Engineer: A proline just after a cysteine-cysteine-histidine run marks this site on the CPXCG motif-containing cysteine-rich protein from Bdellovibrio.

The target: MDYKVICPHCREKFAMTLYHEDGDDQEFIYDCEVCCHPIAIQAHWDQEHRRFSLNVGRGDGYDEMPI

The starting nanobody: QVQLVESGGGLVQPGGSLRLSCAASGSIISLNANGWYRQAPGKQRELVAHINVRGNPYYADSVKGRFTISRDNAKNTVYLQMNSLKPEDTAVYYCNEARYDPGRGIYYLTRGKASWGQGTQVTVSS

Structure prediction before any mutation:
């Protein structure tokens, strides 16, 4: 399932595919393709809506991404 | 099995310096990304410094200009040089090795897909 992510450094938008098979709670770094700075992503499976809820940040704070 | 052993923490006065070491075994650090994270009591774990597979460093704004991440591939060790320490730097510091997925361009931090050290305490106090 694809999720919209906004880079917290340069504000560029990109899509990220997440798989529930990788677990209910996932955390990873993605290097922004535009500014090359690391994006910290926390994904938590929302069972009520059957999709991930994403928190995106620089690693020292996170912003919740729109569903 | 990847194991990470942190060392170099301790008690230091404000303005002092410490060098943290993270010795890796069971992996080759130059093939992965490495990071230093810290957690103070009652706070979320935060990224301090990250070095990607290309060797490019990134620093949190709160430590930029004071801390330096580096790797010594011959010793399979990651370092964090911490200068001009402040009381707000007090925390348990953790190193990690993030497994890189080149097909997706991501570095896994999730337990079971990344390796984490057990932490070393840094206390900055007069």
């Amino acid at each position: 399932m694809d999720y919209k992510v906004i880079c917290p450094h340069c504000r560029e938008k990109f899509a990220m595919t997440l798989y529930h098979e990788d677990g209910d709670d996932q955390e990873f770094i993605y290097d922004c393709e535009v500014c090359c700075h690391p994006i910290a992503i926390q994904a938590h499976w929302d069972q009520e809506h059957r999709r991930f809820s994403l928190n995106v940040g620089r690693g020292d704070g996170y912003d919740e991404m729109p569903i | 099995q990847v194991q990470l052993v942190e060392s170099g923490g301790g008690l230091v006065q404000p303005g002092g310096s410490l060098r943290l070491s993270c010795a890796a075994s069971g992996s080759i650090i130059s093939l992965n990304a490495n990071g230093w994270y810290r957690q103070a009591p009652g706070k979320q774990r935060e990224l301090v410094a990250h070095i990607n597979v290309r060797g490019n460093p990134y620093y949190a704004d709160s430590v930029k200009g004071r801390f330096t991440i580096s790797r010594d591939n011959a010793k399979n060790t990651v370092y964090l040089q911490m200068n001009s320490l402040k009381p707000e730097d007090t925390a348990v510091y953790y190193c990690n090795e993030a497994r890189y997925d080149p097909g997706r361009g991501i570095y896994y931090l999730t337990r079971g897909k990344a390796s984490w050290g057990q932490g070393t305490q840094v206390t900055v106090s007069s």

Analyst: That is target P38, numbering each chain sequentially. Binder CDR2 rests against it, while CDR3 pairs backbones with the target strand at E27 and I29. All structures and outcomes here are computed, not measured.

Engineer: Binder I106 touches target F28 and Y30, and binder Y108 grazes E27 and F28. In the model, does I106M+Y108P tighten or loosen the complex?

Analyst: It tightens the modelled complex and becomes the working design. M106 keeps F28 but leaves Y30, and P108 remains peripheral. Binder Y58 gains target H37, although some CDR3 hydrogen bonds disappear. The contacts don't clearly explain the gain, and neither edit can take sole credit.

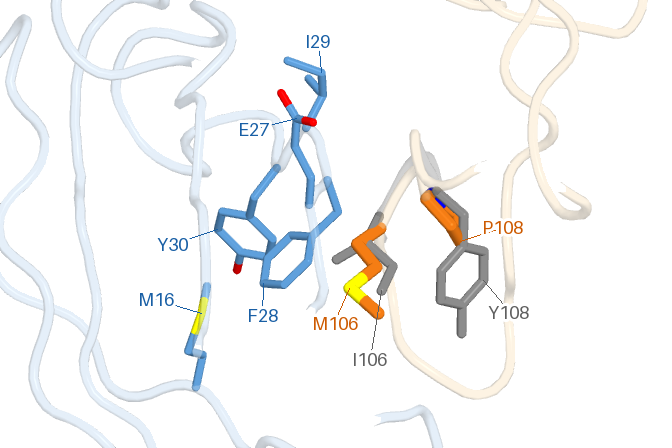
I106M+Y108P near target E27, F28 and Y30, with old side chains gray, new ones orange and target residues blue. The close-ups each come from a single predicted structure, whose polar contacts are dashed; the discussion ignores those that don't recur across predictions.

Engineer: Binder L109 lies against target E27, F28 and I29, pairing backbones with E27. Would you expect L109F to loosen the hold?

Analyst: Yes, the predicted hold loosens greatly, and no reliable placement emerges. A rigid ring may not fit where leucine does.

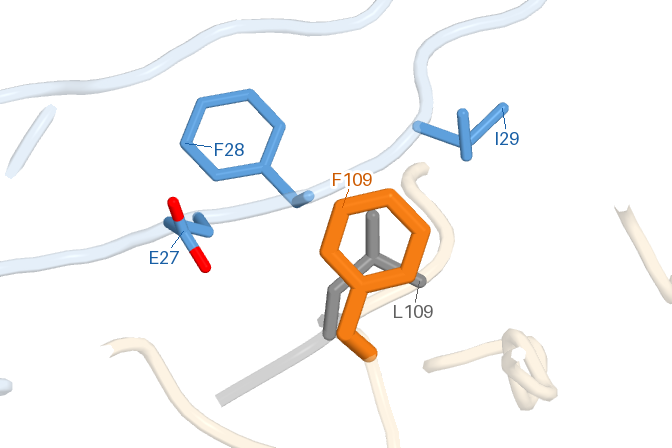
L109F beside target E27, F28 and I29.

Engineer: Binder R104 touches target Y19 and forms a salt bridge with D22. R104H would impair recognition. True?

Analyst: True, predicted recognition suffers badly, leaving the docking uncertain. Histidine is shorter and mostly neutral, so it probably cannot sustain the salt bridge.

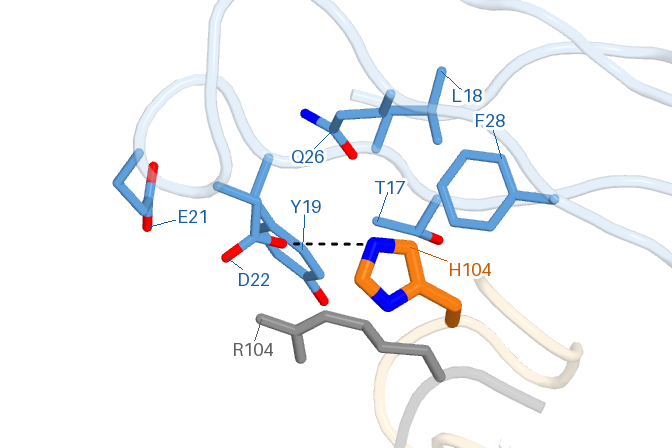
R104H near target Y19, E21 and D22.

Engineer: Binder Y107 leans on target I29 and pairs with its backbone. Quick check on Y107Q: gain, loss, or wash?

Analyst: A large predicted loss, without a trustworthy pose. Glutamine could make the same backbone bond, which suggests the ring's cover over I29 matters.

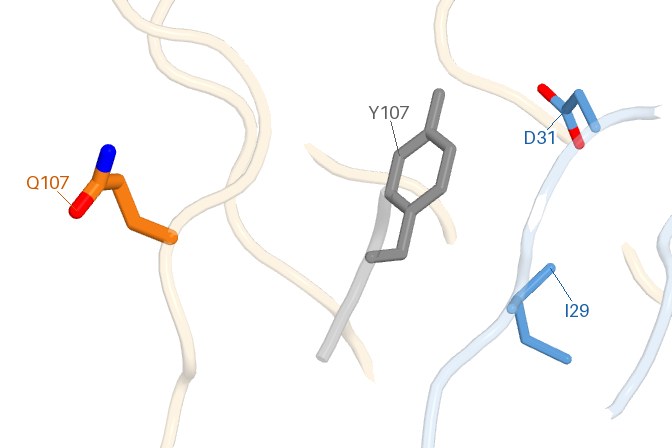
Y107Q laid onto the earlier pose, near target I29 and D31.

Engineer: At that same contact with target I29, does Y107K tighten or loosen the modelled complex?

Analyst: It loosens it sharply, and the model cannot settle the binder. Lysine's flexible, charged chain seems a poor substitute for a flat ring on a hydrophobic residue.

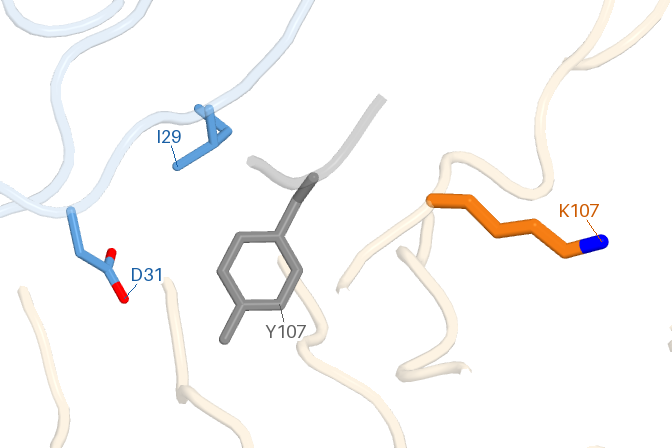
Y107K laid onto the earlier pose, near target I29 and D31.

Engineer: Binder T110 touches target Q26, while binder R111 has no consistent partner. Would you expect T110I+R111K to loosen the hold?

Analyst: Yes, severely, with no dependable complex predicted. Losing threonine's hydroxyl beside a polar strand edge might hurt, but the two edits aren't separated.

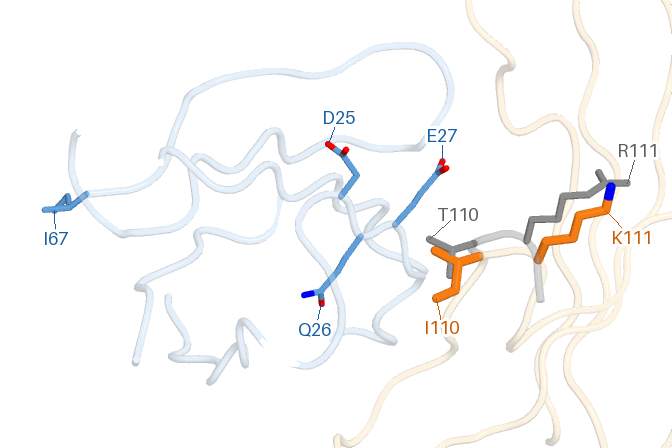
T110I+R111K near target D25, Q26 and E27.

Engineer: Binder Y58 contacts target H9, H37 and P38, and binder Y107 covers I29. Y58W+Y107D would impair recognition. True?

Analyst: True, predicted recognition is much worse, and the geometry is unresolved. Removing the ring at 107 could suffice, given the earlier variants, so tryptophan's effect is unknown.

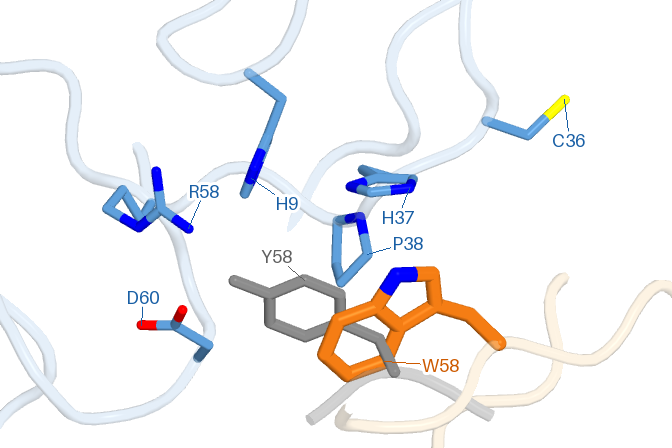
Y58W near target H9, H37 and P38.

Engineer: Binder R111 makes no lasting target contact. R111G: gain, loss, or wash?

Analyst: A predicted wash, so the working design keeps arginine. Glycine has no steady partner either. Binder T110 gains hydrogen bonding to target E27 and binder A60 meets target D60, without net benefit. The side chain at 111 appears dispensable in this background.

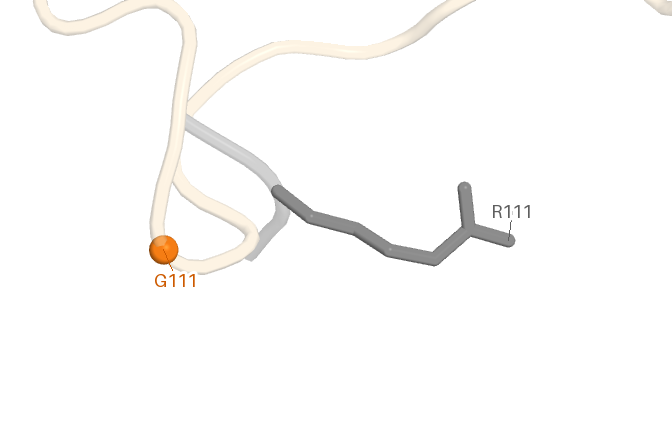
R111G with the old binder laid onto the new pose and no target residue close enough to draw.

Engineer: Back to binder L109, against target E27, F28 and I29. Does L109R tighten or loosen the complex?

Analyst: It loosens the modelled complex, and the pose shifts. Arginine keeps the backbone bond, forms a salt bridge with E27 and reaches target Y62, but leaves F28 and I29. Binder R45 also loses its bridge to E27. The new polar contacts apparently don't repay the lost hydrophobic packing.

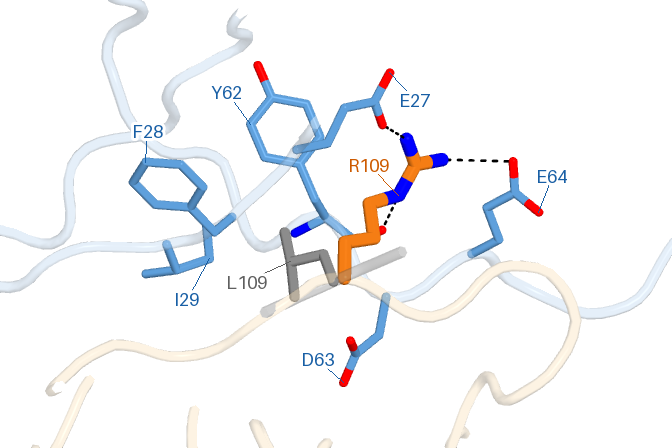
L109R near target E27, F28, I29 and Y62.

Engineer: Binder H50 touches target P38, and binder R104 engages Y19 and D22. Would you expect H50F+R104N to loosen the hold?

Analyst: Yes, the predicted hold loosens. F50 keeps P38 and adds target I29, but N104 only brushes target T17. Losing the salt bridge plausibly outweighs the added packing, though neither edit is isolated.

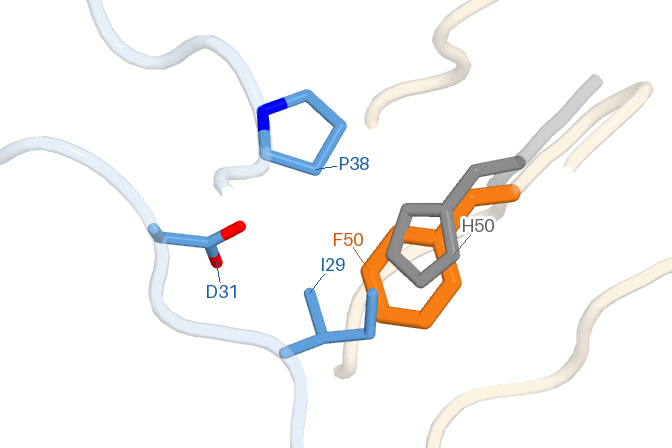
H50F near target I29, D31 and P38.

Engineer: Binder A98 has no regular contact with the target. A98G would impair recognition. True?

Analyst: True, predicted recognition falls steeply, and no convincing pose remains. Contacts don't explain this; glycine may make the base of CDR3 too flexible.

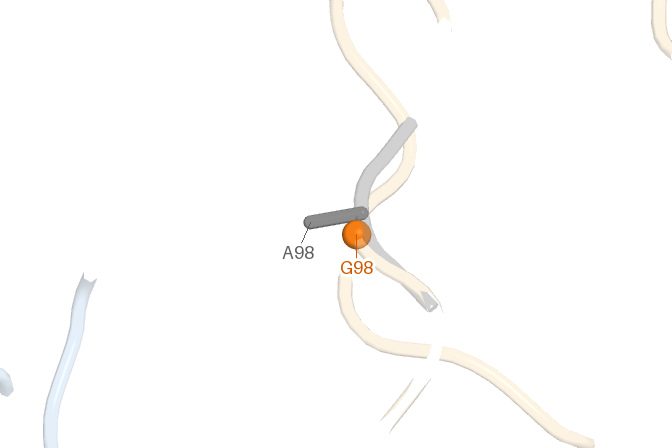
A98G, with no target residue close enough to draw.

Engineer: Binder H50 rests on target P38. H50E: gain, loss, or wash?

Analyst: A heavy predicted loss, with the binder's placement in doubt. A carboxylate probably suits neither the nonpolar proline ring nor nearby target D31.

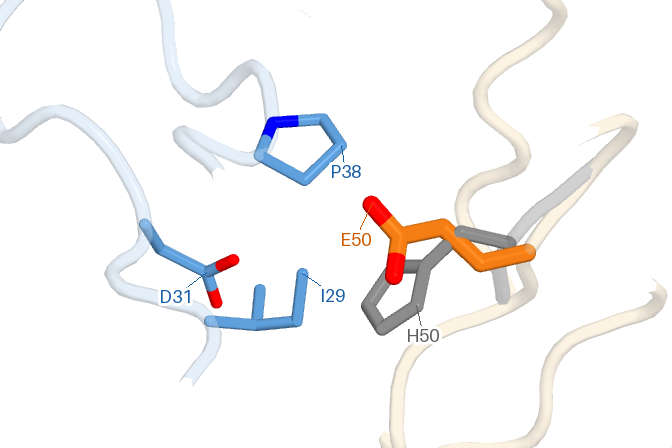
H50E laid onto the earlier pose, near target I29, D31 and P38.

Engineer: Binder T110 sits against target Q26. Does T110N tighten or loosen the complex?

Analyst: It tightens the modelled complex and joins the working design. N110 hydrogen-bonds to the backbone of target D25 and E27 while touching Q26 and E27. Binder R111 now contacts target Q26 and bonds to D22's backbone. Asparagine's amide can both donate and accept hydrogen bonds, which likely suits an exposed strand edge.

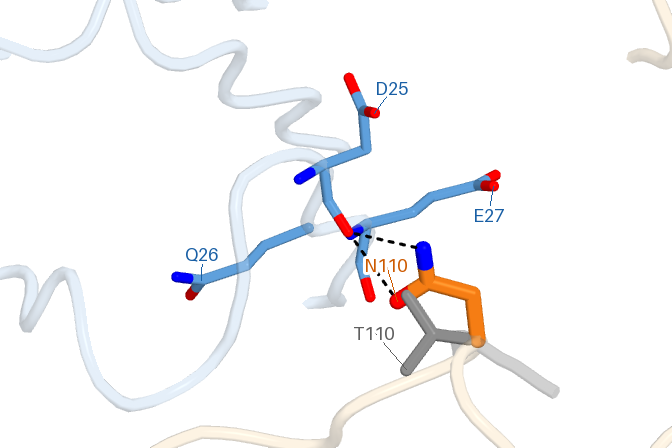
T110N beside target D25, Q26 and E27.

Engineer: Binder N110 holds that backbone, and binder Y107 still covers target I29. Would you expect Y107D+N110S to loosen the hold?

Analyst: Yes, the predicted hold is far weaker, with no credible arrangement. Aspartate puts negative charge near target D31 in place of a ring, and serine may be too short for asparagine's bonds. Either could be responsible.

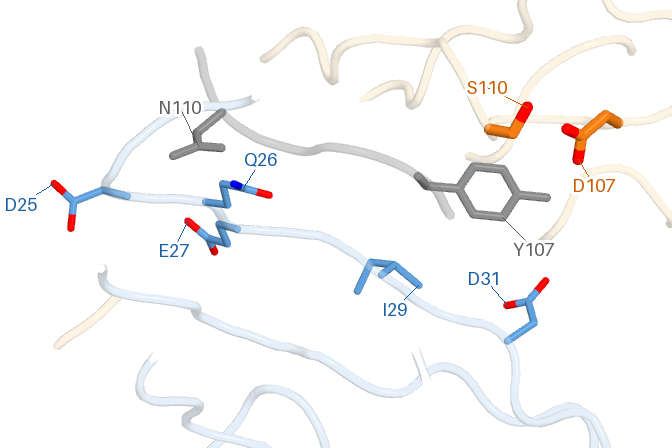
Y107D+N110S laid onto the earlier pose, near target D25, E27, I29 and D31.

Engineer: Binder Y58 lies against target H9, H37 and P38. Y58L would impair recognition. True?

Analyst: Not true; predicted recognition improves greatly, and the working design takes the edit. L58 keeps P38 and trades the histidines for target A40 and R58. Binder H50 gains target I29 and binder N52 bonds to target D31, though binder E46 and R111 lose packing against D60 and Q26, respectively. The smaller hydrophobic side chain may let CDR2 seat more closely.

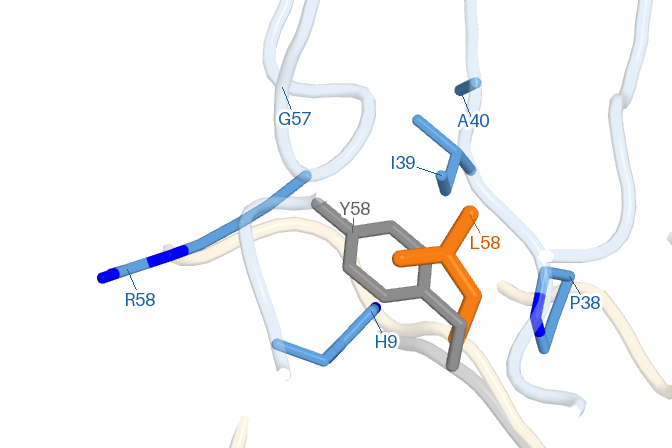
Y58L near target H9, P38, A40 and R58, with the old binder laid onto the new pose.

Engineer: Binder L58 now touches target P38, A40 and R58, while binder R111 meets D22 and G23. L58S+R111Y: gain, loss, or wash?

Analyst: A large predicted loss. S58 retains only P38. Y111 touches D22 and hydrogen-bonds to target Q26, but loses the bond to D22's backbone. Serine probably leaves the patch underfilled, although tyrosine may share the blame.

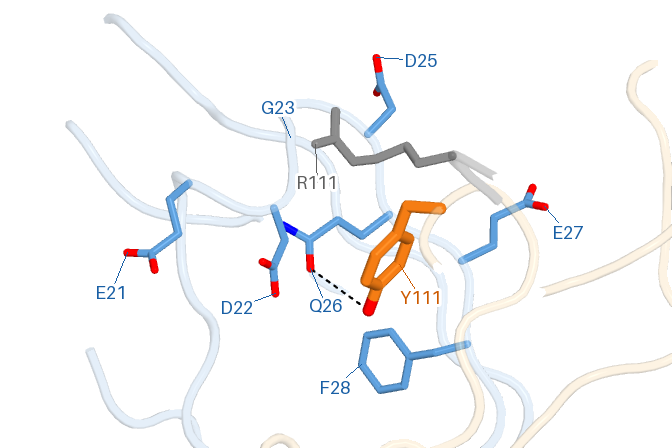
R111Y near target D22, G23 and Q26.

Engineer: Binder M106 rests on target F28. Does M106Y tighten or loosen the complex?

Analyst: It loosens the modelled complex drastically, leaving no reliable contacts to read. Isoleucine and methionine both fit here, so tyrosine may be too bulky or rigid.

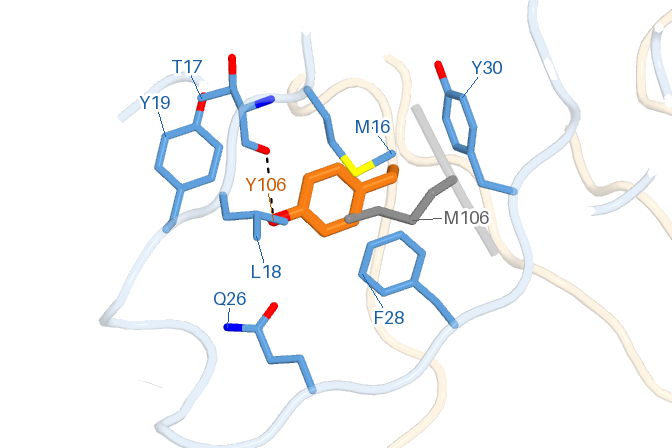
M106Y near target M16, F28 and Y30.

Engineer: Which design comes out best overall?

Analyst: The one carrying Y58L+I106M+Y108P+T110N. It is predicted to bind far better than the start, with a confidently modelled interface.

Its sequence: QVQLVESGGGLVQPGGSLRLSCAASGSIISLNANGWYRQAPGKQRELVAHINVRGNPLYADSVKGRFTISRDNAKNTVYLQMNSLKPEDTAVYYCNEARYDPGRGMYPLNRGKASWGQGTQVTVSS

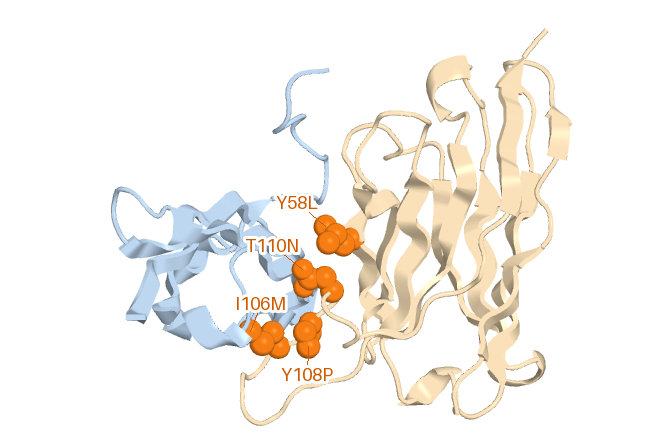
The final complex, with target pale blue, binder pale orange and side chains that differ from the start as orange spheres.

Engineer: What does this target want from a binder?

Analyst: The predictions favor a CDR3 paired along the target strand from D25 to I29. That means binder tyrosine at 107 over I29, leucine at 109 against F28 and I29, and asparagine at 110 bonding to the backbone. Binder 106 suits a nonaromatic hydrophobic side chain on F28, though methionine's advantage appears only alongside P108. Binder arginine at 104 complements the acidic target E21 and D22.

Around target P38, they favor a medium-sized hydrophobic residue at binder 58, with H50 sharing the proline and N52 bonding to target D31.

They disfavor phenylalanine or arginine at binder 109, tyrosine at 106, acid at 50, glycine at 98, polar replacements for the ring at 107, and removing the positive charge at 104.